Mutating a nanobody against bacterial RadA

The surface this nanobody covers on the bacterial DNA repair protein RadA consists of a short arginine-bearing strand, a helix with exposed hydrophobic side chains, and the neighbouring loops.

Target sequence: MTASLEGSRPLLLEVQALLAAAFGNPRRTCVGVDPVRLAMLLAVLDRHAGVFALDQDVFVNAVGGMRLGEPASDLAVLLAVASSHRRQPLPPGLCVFGEVGLTGELRPAPRSDARLSEAARLGMKRVLLPTGPKQHALSARKLKDQLGVDVRLARNVGEALELAFG

Starting nanobody: EVQLVESGGGVVQPGGSLRLSCAASGSIPNFALMAWYRQAPGKQRELVALIDSDGSTYSADSVKGRFTISRVNAKDTVYLQMNSLRPEDTALYYCYMLQKEGGEYLTYWGQGTLVTVSS

Co-folded model of the target and the binder:
Amino acid sequence: MTASLEGSRPLLLEVQALLAAAFGNPRRTCVGVDPVRLAMLLAVLDRHAGVFALDQDVFVNAVGGMRLGEPASDLAVLLAVASSHRRQPLPPGLCVFGEVGLTGELRPAPRSDARLSEAARLGMKRVLLPTGPKQHALSARKLKDQLGVDVRLARNVGEALELAFG
Amino acid sequence: EVQLVESGGGVVQPGGSLRLSCAASGSIPNFALMAWYRQAPGKQRELVALIDSDGSTYSADSVKGRFTISRVNAKDTVYLQMNSLRPEDTALYYCYMLQKEGGEYLTYWGQGTLVTVSS
């Protein structure tokens, strides 16, 4: 799940990915996900996580016909692809958001506090997002204390993978 | 069917320059991006530089400031200008393209052109 902004209010969206052996030229099927962003995320996964999908068909879907048009959805797409590659499901009740840079760094999403609050209100058990300013970490602590949500912060793709898969 | 053909590889001394070119044979009206990857002996293939259909570019940190990807108005040829070459740049360089075909995107690879940086 990821929290994407629609106007001033976040909405939770599910991202699915499937990797399969390619017959012929590898295909990319993108529903609600920018294929250029997917290509960059695949390169990041190859370089920083040992996920080699360049010779595989990749299907990525934003469930419900919504479009993930913002960089804050990068982390959700990246983790969905990694989950399919590892054949290891992400924990139920996990919500993630954040921009992924091509060197593997994570960047905070706009309105991260609003996204956190919405994930907590809708019953997410864990939220994984980039490390941000000190105020960002303080807000995460308040939400954990008030709502019992397990908030995890990551600086880069490697940390995000460790926190997501355990 | 689209075929990608690289050229411009060769042997060069450290500090030298090469320009790689990648020509697409066939029609490429709906490409999403073109890129250069490289694979050194015993290593995984890695992204070097990328250019999207709007002309926006990215280069890997290891080559930033030294390598420049570009595309001419003809739309079917992409270049990699490699300056200040180092021995660690020695690799087989592959052209890559992501092209929209129908409701899907297909990947295409060239066969590679060898770059050797040695004294």
């Amino acid at each position: 799940m990821t929290a994407s902004l629609e106007g001033s209010r976040p909405l939770l969206l599910e991202v699915q990915a499937l990797l399969a052996a390619a017959f012929g030229n590898p295909r990319r099927t993108c529903v609600g996900v920018d294929p250029v962003r997917l290509a960059m995320l695949l390169a990041v996964l190859d370089r920083h996580a040992g996920v080699f999908a360049l010779d595989q068909d990749v299907f990525v879907n934003a469930v419900g016909g919504m479009r993930l048009g913002e960089p804050a959805s990068d982390l959700a797409v990246l983790l969905a692809v990694a989950s399919s590659h590892r054949r290891q499901p992400l924990p139920p009740g996990l919500c993630v958001f954040g921009e992924v840079g091509l060197t593997g760094e994570l960047r905070p999403a706009p309105r991260s506090d609003a996204r956190l609050s919405e994930a907590a209100r809708l019953g997410m058990k864990r939220v994984l997002l980039p490390t941000g300013p000190k105020q960002h970490a303080l807000s995460a602590r308040k939400l954990k204390d008030q709502l019992g949500v397990d908030v995890r912060l990551a600086r880069n793709v490697g940390e995000a993978l460790e926190l997501a898969f355990g | 069917e689209v075929q990608l053909v690289e050229s411009g590889g060769g042997v060069v001394q450290p500090g030298g320059s090469l320009r790689l070119s990648c020509a697409a044979s066939g029609s490429i009206p709906n490409f999403a991006l073109m890129a250069w990857y490289r694979q050194a002996p015993g290593k995984q293939r890695e992204l070097v530089a990328l250019i999207d259909s709007d002309g926006s570019t990215y280069s890997a940190d290891s080559v930033k400031g030294r390598f420049t990807i570009s595309r001419v108005n003809a739309k079917d040829t992409v270049y990699l200008q490699m300056n200040s070459l180092r021995p660690e740049d020695t690799a087989l360089y592959y052209c890559y393209m992501l092209q929209k075909e129908g409701g899907e995107y297909l990947t295409y690879w060239g066969q590679g052109t060898l770059v050797t940086v040695s004294s």

All structures and outcomes here come from a prediction model, so real binding may differ. Numbering runs sequentially along each chain, without an antibody scheme. Each round mutates the baseline, meaning the best nanobody so far.

1. Ala32→Glu changes a CDR1 residue that only grazes RadA's Val36. The predicted outcome is a complex of about the same stability, and the baseline stays. Glu32 finds no lasting partner, which probably explains why the added charge matters little.

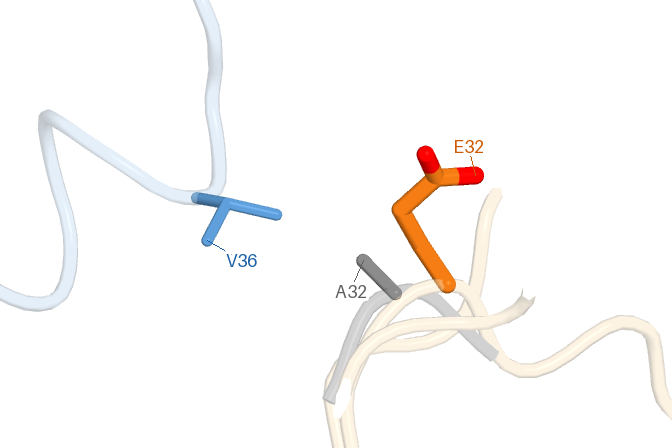
Ala32→Glu near RadA's Val36, with the old side chain gray, the new one orange and the target blue. Dashes in these pictures mark polar contacts in a single prediction; the description keeps to bonds found in a majority of the models.

2. Leu33→Trp, Tyr58→Trp and Thr107→Phe come together. Leu33 rests on the target's Val36, Tyr58 has no steady contact, and Thr107 hydrogen-bonds to RadA's Asn25 and Pro26 while leaning on Arg28. The mutations render the binder far less potent in the prediction and are dropped. The variant cannot be placed reliably on the target. Crowding by the larger rings is plausible, but no single mutation can be blamed.

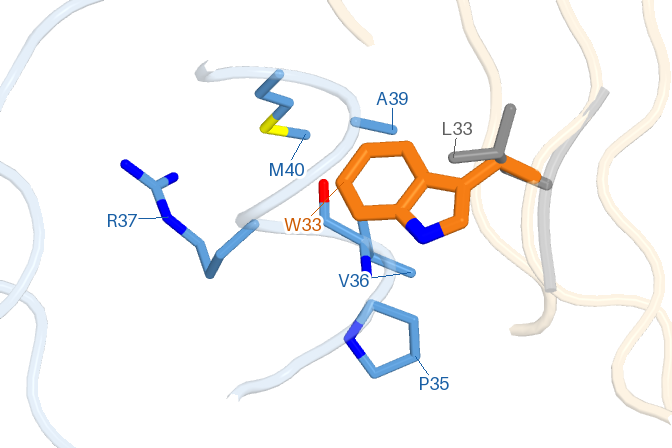
Leu33→Trp laid onto the earlier design's pose, beside RadA's Pro35, Val36, Ala39 and Met40.

3. Consider Thr107→Val alone, at the CDR3 position whose hydroxyl bonds to the backbone of RadA's Pro26. It is predicted to improve binding greatly and becomes the baseline. Val107 keeps the backbone-to-backbone bond with Pro26, loses the bond to Asn25, and nestles against Pro26 and Arg28. In the binder's framework, Arg45 gains a salt bridge and Trp109 a hydrogen bond, both to the target's Asp55. Valine is threonine with a methyl in place of the hydroxyl, so this spot seems to prefer a nonpolar group of the same shape.

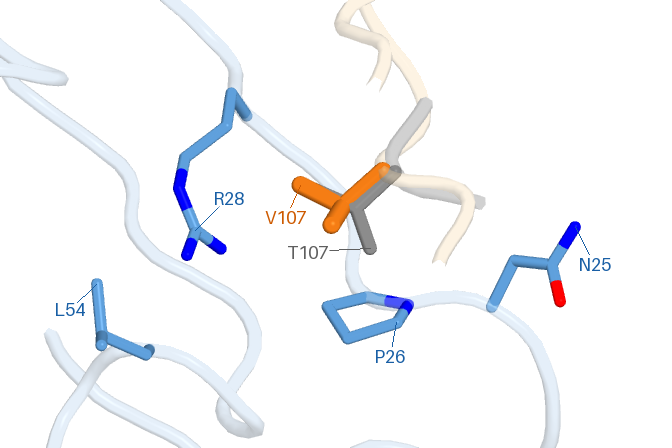
Thr107→Val among RadA's Asn25, Pro26, Arg28 and Leu54.

4. Tyr108→Phe removes the hydroxyl from a CDR3 ring lying against the target's Asn25. The variant comes out near parity in predicted affinity, so tyrosine stays. Phenylalanine makes the same contact, suggesting that the hydroxyl adds little.

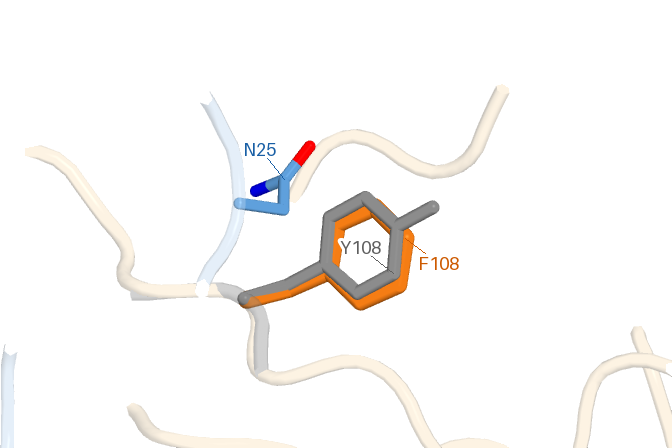
Tyr108→Phe beside RadA's Asn25.

5. Asp52→Arg in CDR2 joins Glu104→Asp and Leu106→Trp in CDR3. Asp52 touches RadA's Val36, while Glu104 and Leu106 meet its Arg27, the glutamate through a salt bridge. The computed outcome is a more stable complex, and all three enter the baseline. Asp104 keeps the bridge and adds a hydrogen bond to the target's Thr29, and Trp106 spans Asn25 and Arg27. Arg52 still touches Val36 but sits near RadA's like-charged Arg37. The binder's Tyr58 shifts from the target's Met40 to Leu102, while Leu33 loses its contact with Val36 and Tyr105 its side-chain contact with Arg28. A better fit along the strand may outweigh these costs, though no mutation is isolated.

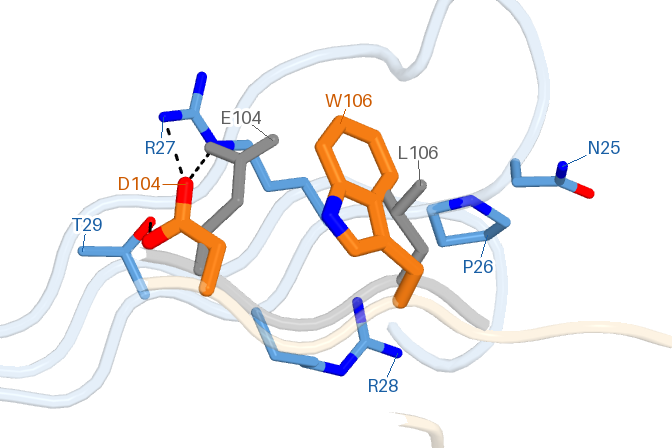
Glu104→Asp and Leu106→Trp along RadA's Asn25 to Thr29.

6. Ala32→Trp puts a large ring where alanine just brushes the target's Val36. It renders the binder less potent in the model and is discarded. Trp32 hardly reaches Val36 either, and the binder's Tyr105 regains contact with RadA's Arg28. These contacts do not explain the loss.

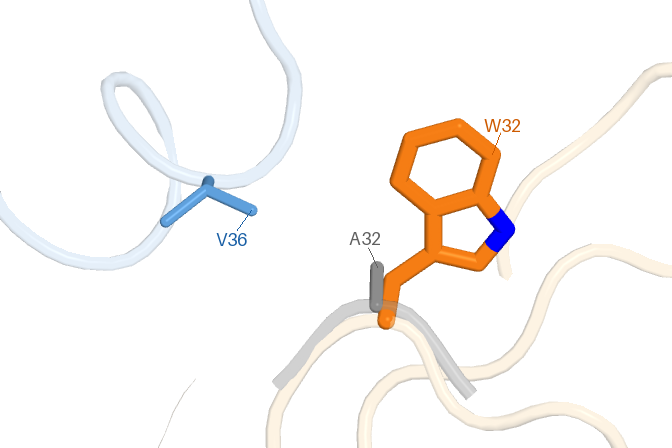
Ala32→Trp near RadA's Val36.

7. Consider Leu98→Phe, at a CDR3 residue seated on RadA's Pro35. It is expected to worsen binding sharply, so leucine stays. Phe98 reaches the target's Arg28 and Ala39 as well as Pro35, but the binder's Arg52 comes off Val36. The rigid ring may prop the surfaces apart, so touching more residues need not mean fitting better.

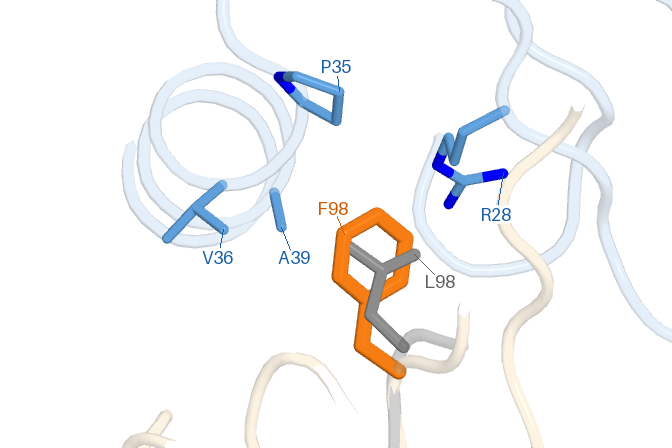
Leu98→Phe among RadA's Arg28, Pro35, Val36 and Ala39.

8. This round combines Arg52→Asp, Tyr105→Trp and Val107→Ile. Arg52 lies against RadA's Val36, Tyr105 against its Pro35, and Val107 against its Pro26 and Arg28. The variant shows a large loss in predicted affinity and is set aside. The backbone bonds survive and Trp105 leans on Arg28, but Ile107 loses that residue and Asp52 only skims Val36. The framework loses its bonds to the target's Asp55, although Leu33 and Tyr58 recover their helix contacts. Extra bulk in CDR3 may shift the binder, but the effects cannot be separated.

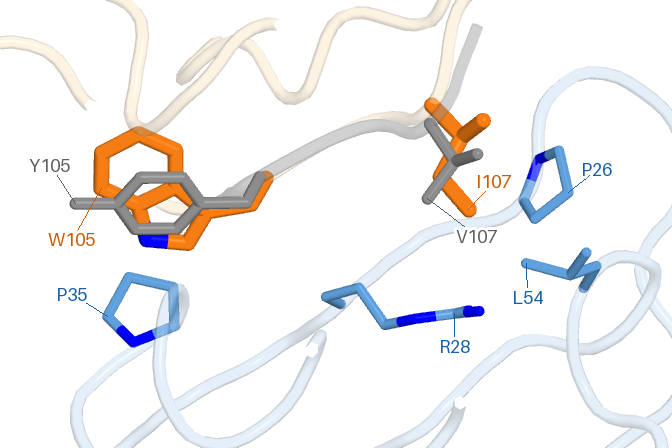
Tyr105→Trp and Val107→Ile with RadA's Pro26, Arg28, Pro35 and Leu54.

9. Tyr58→His, Asp104→Tyr and Val107→Leu alter residues touching, respectively, the target's Leu102, its Arg27 and Thr29, and its Pro26 and Arg28. The modelled outcome is a strongly destabilized complex, and the baseline holds. No dependable binding geometry emerges. Removing the acid and reshaping the valine are both plausible causes.

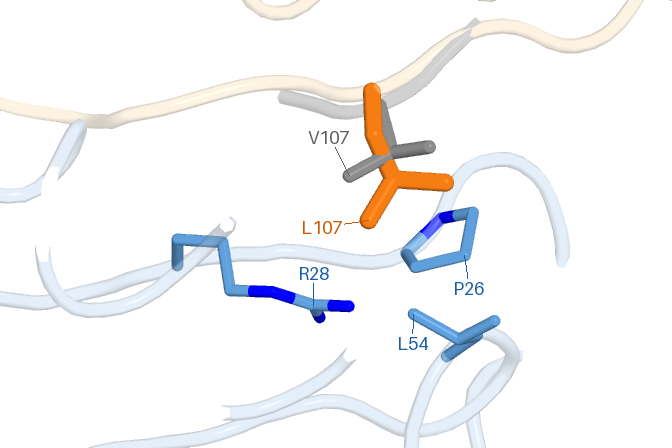
Val107→Leu laid onto the earlier design's pose, with RadA's Pro26, Arg28 and Leu54.

10. Trp106→Phe shrinks the ring covering RadA's Asn25 and Arg27. It is predicted to render the binder neither more nor less potent, and tryptophan stays. Phe106 covers the same residues, so the smaller aromatic appears sufficient.

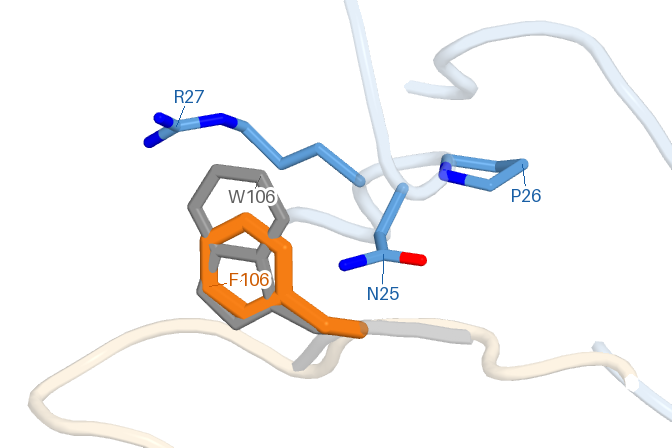
Trp106→Phe beside RadA's Asn25, Pro26 and Arg27.

11. Consider Asp104→Arg, Tyr105→Asp and Val107→Arg, in the stretch that holds the target's Pro26 to Thr29 and touches its Pro35. Together they are expected to worsen binding severely, and none is kept. The model finds no convincing placement. Arginines facing RadA's own Arg27 and Arg28 would probably be repelled.

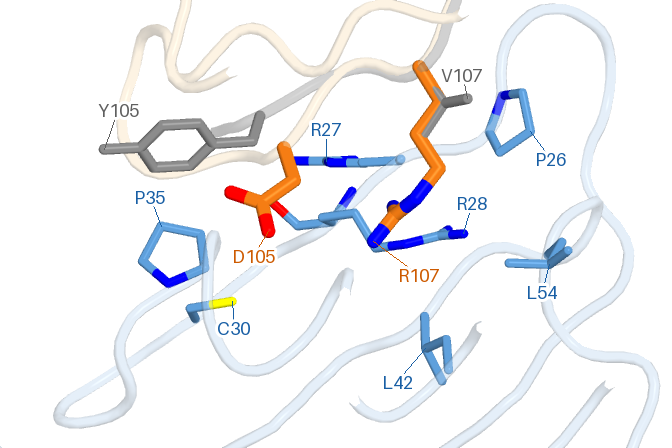
Val107→Arg and Tyr105→Asp laid onto the earlier design's pose, near RadA's Pro26, Arg27, Arg28 and Pro35.

12. Leu33→Ala trims a CDR1 residue that now only skims the target's Val36 and Ala39. The variant gains predicted affinity and becomes the baseline. Ala33 and the binder's Leu50 both settle on Val36, Arg52 forms a salt bridge with RadA's Asp34, and Gln44 adds a backbone hydrogen bond to RadA's Arg47. Removing bulk seems to let the neighbouring residues move closer.

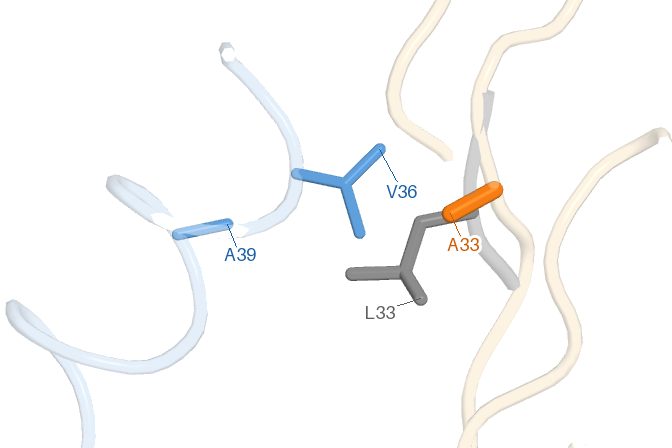
Leu33→Ala facing RadA's Val36 and Ala39.

13. Tyr105→Asp now comes alone, replacing a residue that touches RadA's Pro35 and pairs backbones with its Arg28. The computed outcome leaves the complex essentially unchanged, and tyrosine stays. Asp105 keeps both interactions, so the backbone may matter more than the ring. This points toward the arginines in round 11, although the baseline differs.

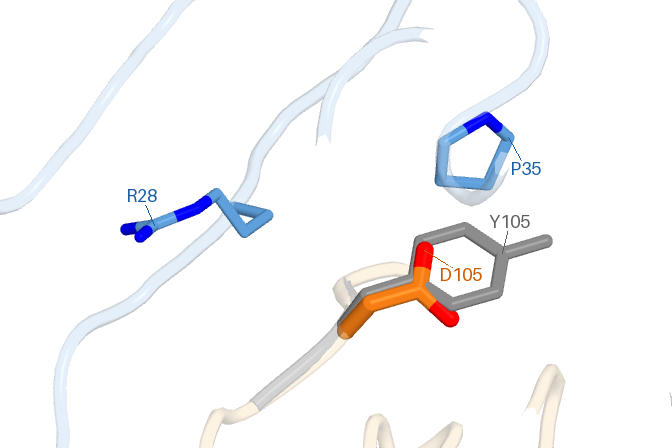
Tyr105→Asp with RadA's Arg28 and Pro35.

14. Ser53→Glu changes a CDR2 residue with no persistent target contact. It leaves the binder about equally potent in the model and is not adopted. Glu53 also finds no partner, presumably because it lies outside the interface.

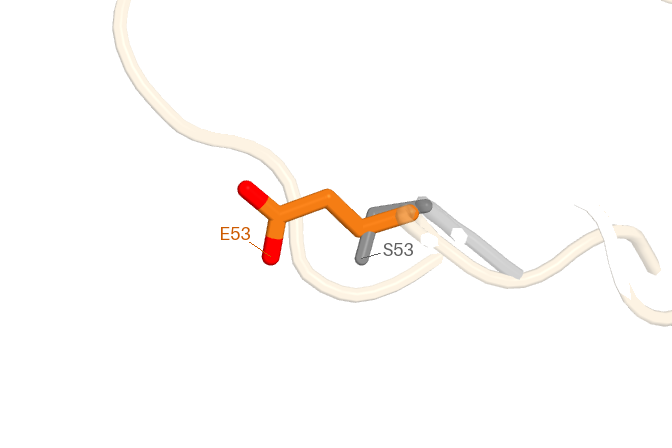
Ser53→Glu, with no target residue near enough to draw.

15. Consider Arg52→Tyr, Asp104→Tyr and Tyr108→Phe. Arg52 and Asp104 form salt bridges with RadA's Asp34 and Arg27, respectively, and Tyr108 touches its Asn25. The set is predicted to worsen binding greatly and is dropped. The new rings touch the target's Val36, Arg27 and Asn25, but the bridges and the hydrogen bond to Thr29 vanish, and framework contacts shift. Since Tyr108→Phe is neutral in round 4, the lost polar interactions are the likelier cause.

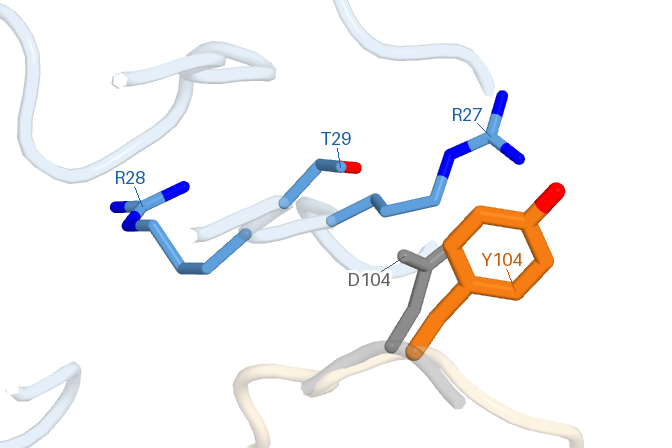
Asp104→Tyr beside RadA's Arg27, Arg28 and Thr29.

16. Leu98→Trp, Val107→Asp and Tyr108→Ser replace residues lying on, respectively, the target's Pro35 and Val36, its Pro26 and Arg28, and its Asn25. The variant shows a large loss in predicted affinity, and the baseline stays. Its position on RadA is too uncertain to read contacts from. Excess bulk at 98 and a charge in the nonpolar spot at 107 would both fit earlier rounds.

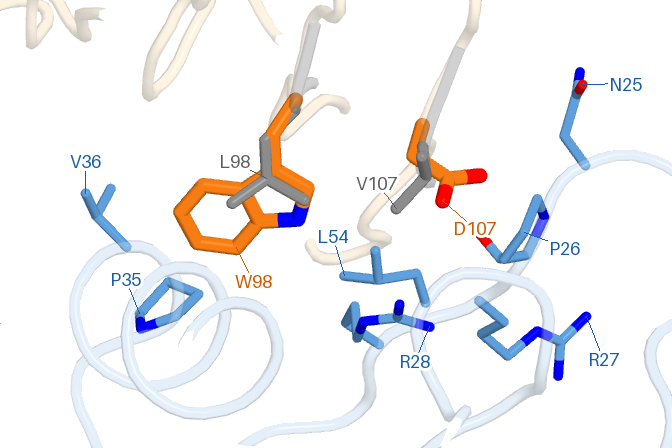
Leu98→Trp and Val107→Asp laid onto the earlier design's pose, near RadA's Pro26, Arg28, Pro35 and Val36.

The best design is the baseline from round 12, carrying Leu33→Ala, Asp52→Arg, Glu104→Asp, Leu106→Trp and Thr107→Val. It is predicted to bind far better than the starting nanobody, with a confidently modelled interface.

Final sequence: EVQLVESGGGVVQPGGSLRLSCAASGSIPNFAAMAWYRQAPGKQRELVALIRSDGSTYSADSVKGRFTISRVNAKDTVYLQMNSLRPEDTALYYCYMLQKEGGDYWVYWGQGTLVTVSS

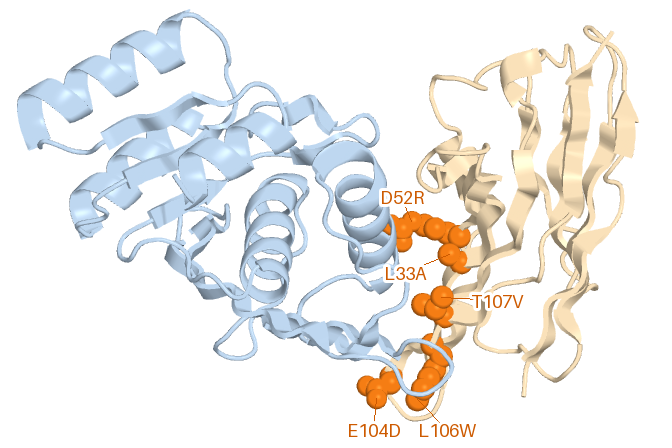
The final complex, with RadA pale blue, the nanobody pale orange and the side chains that differ from the start as orange spheres.

For this surface, the predictions favor a CDR3 that pairs its backbone with RadA's Pro26 and Arg28 through binder positions 107 and 105. They favor a compact, nonpolar valine at 107 and, less certainly, an acid at 104 facing the target's Arg27 and an aromatic at 106. Against the helix, they favor leucine at 98 and a small residue at 33, with Arg52 able to reach RadA's Asp34. The binder's framework completes the interface, with Arg45 and Trp109 holding the target's Asp55 and Glu46 pairing with its Arg47. Binder positions 53, 105 and 108 tolerate the single mutations tried. The predictions argue against large rings at 32 and 98, and against combinations that remove the salt bridges or put bulk or charge at 107.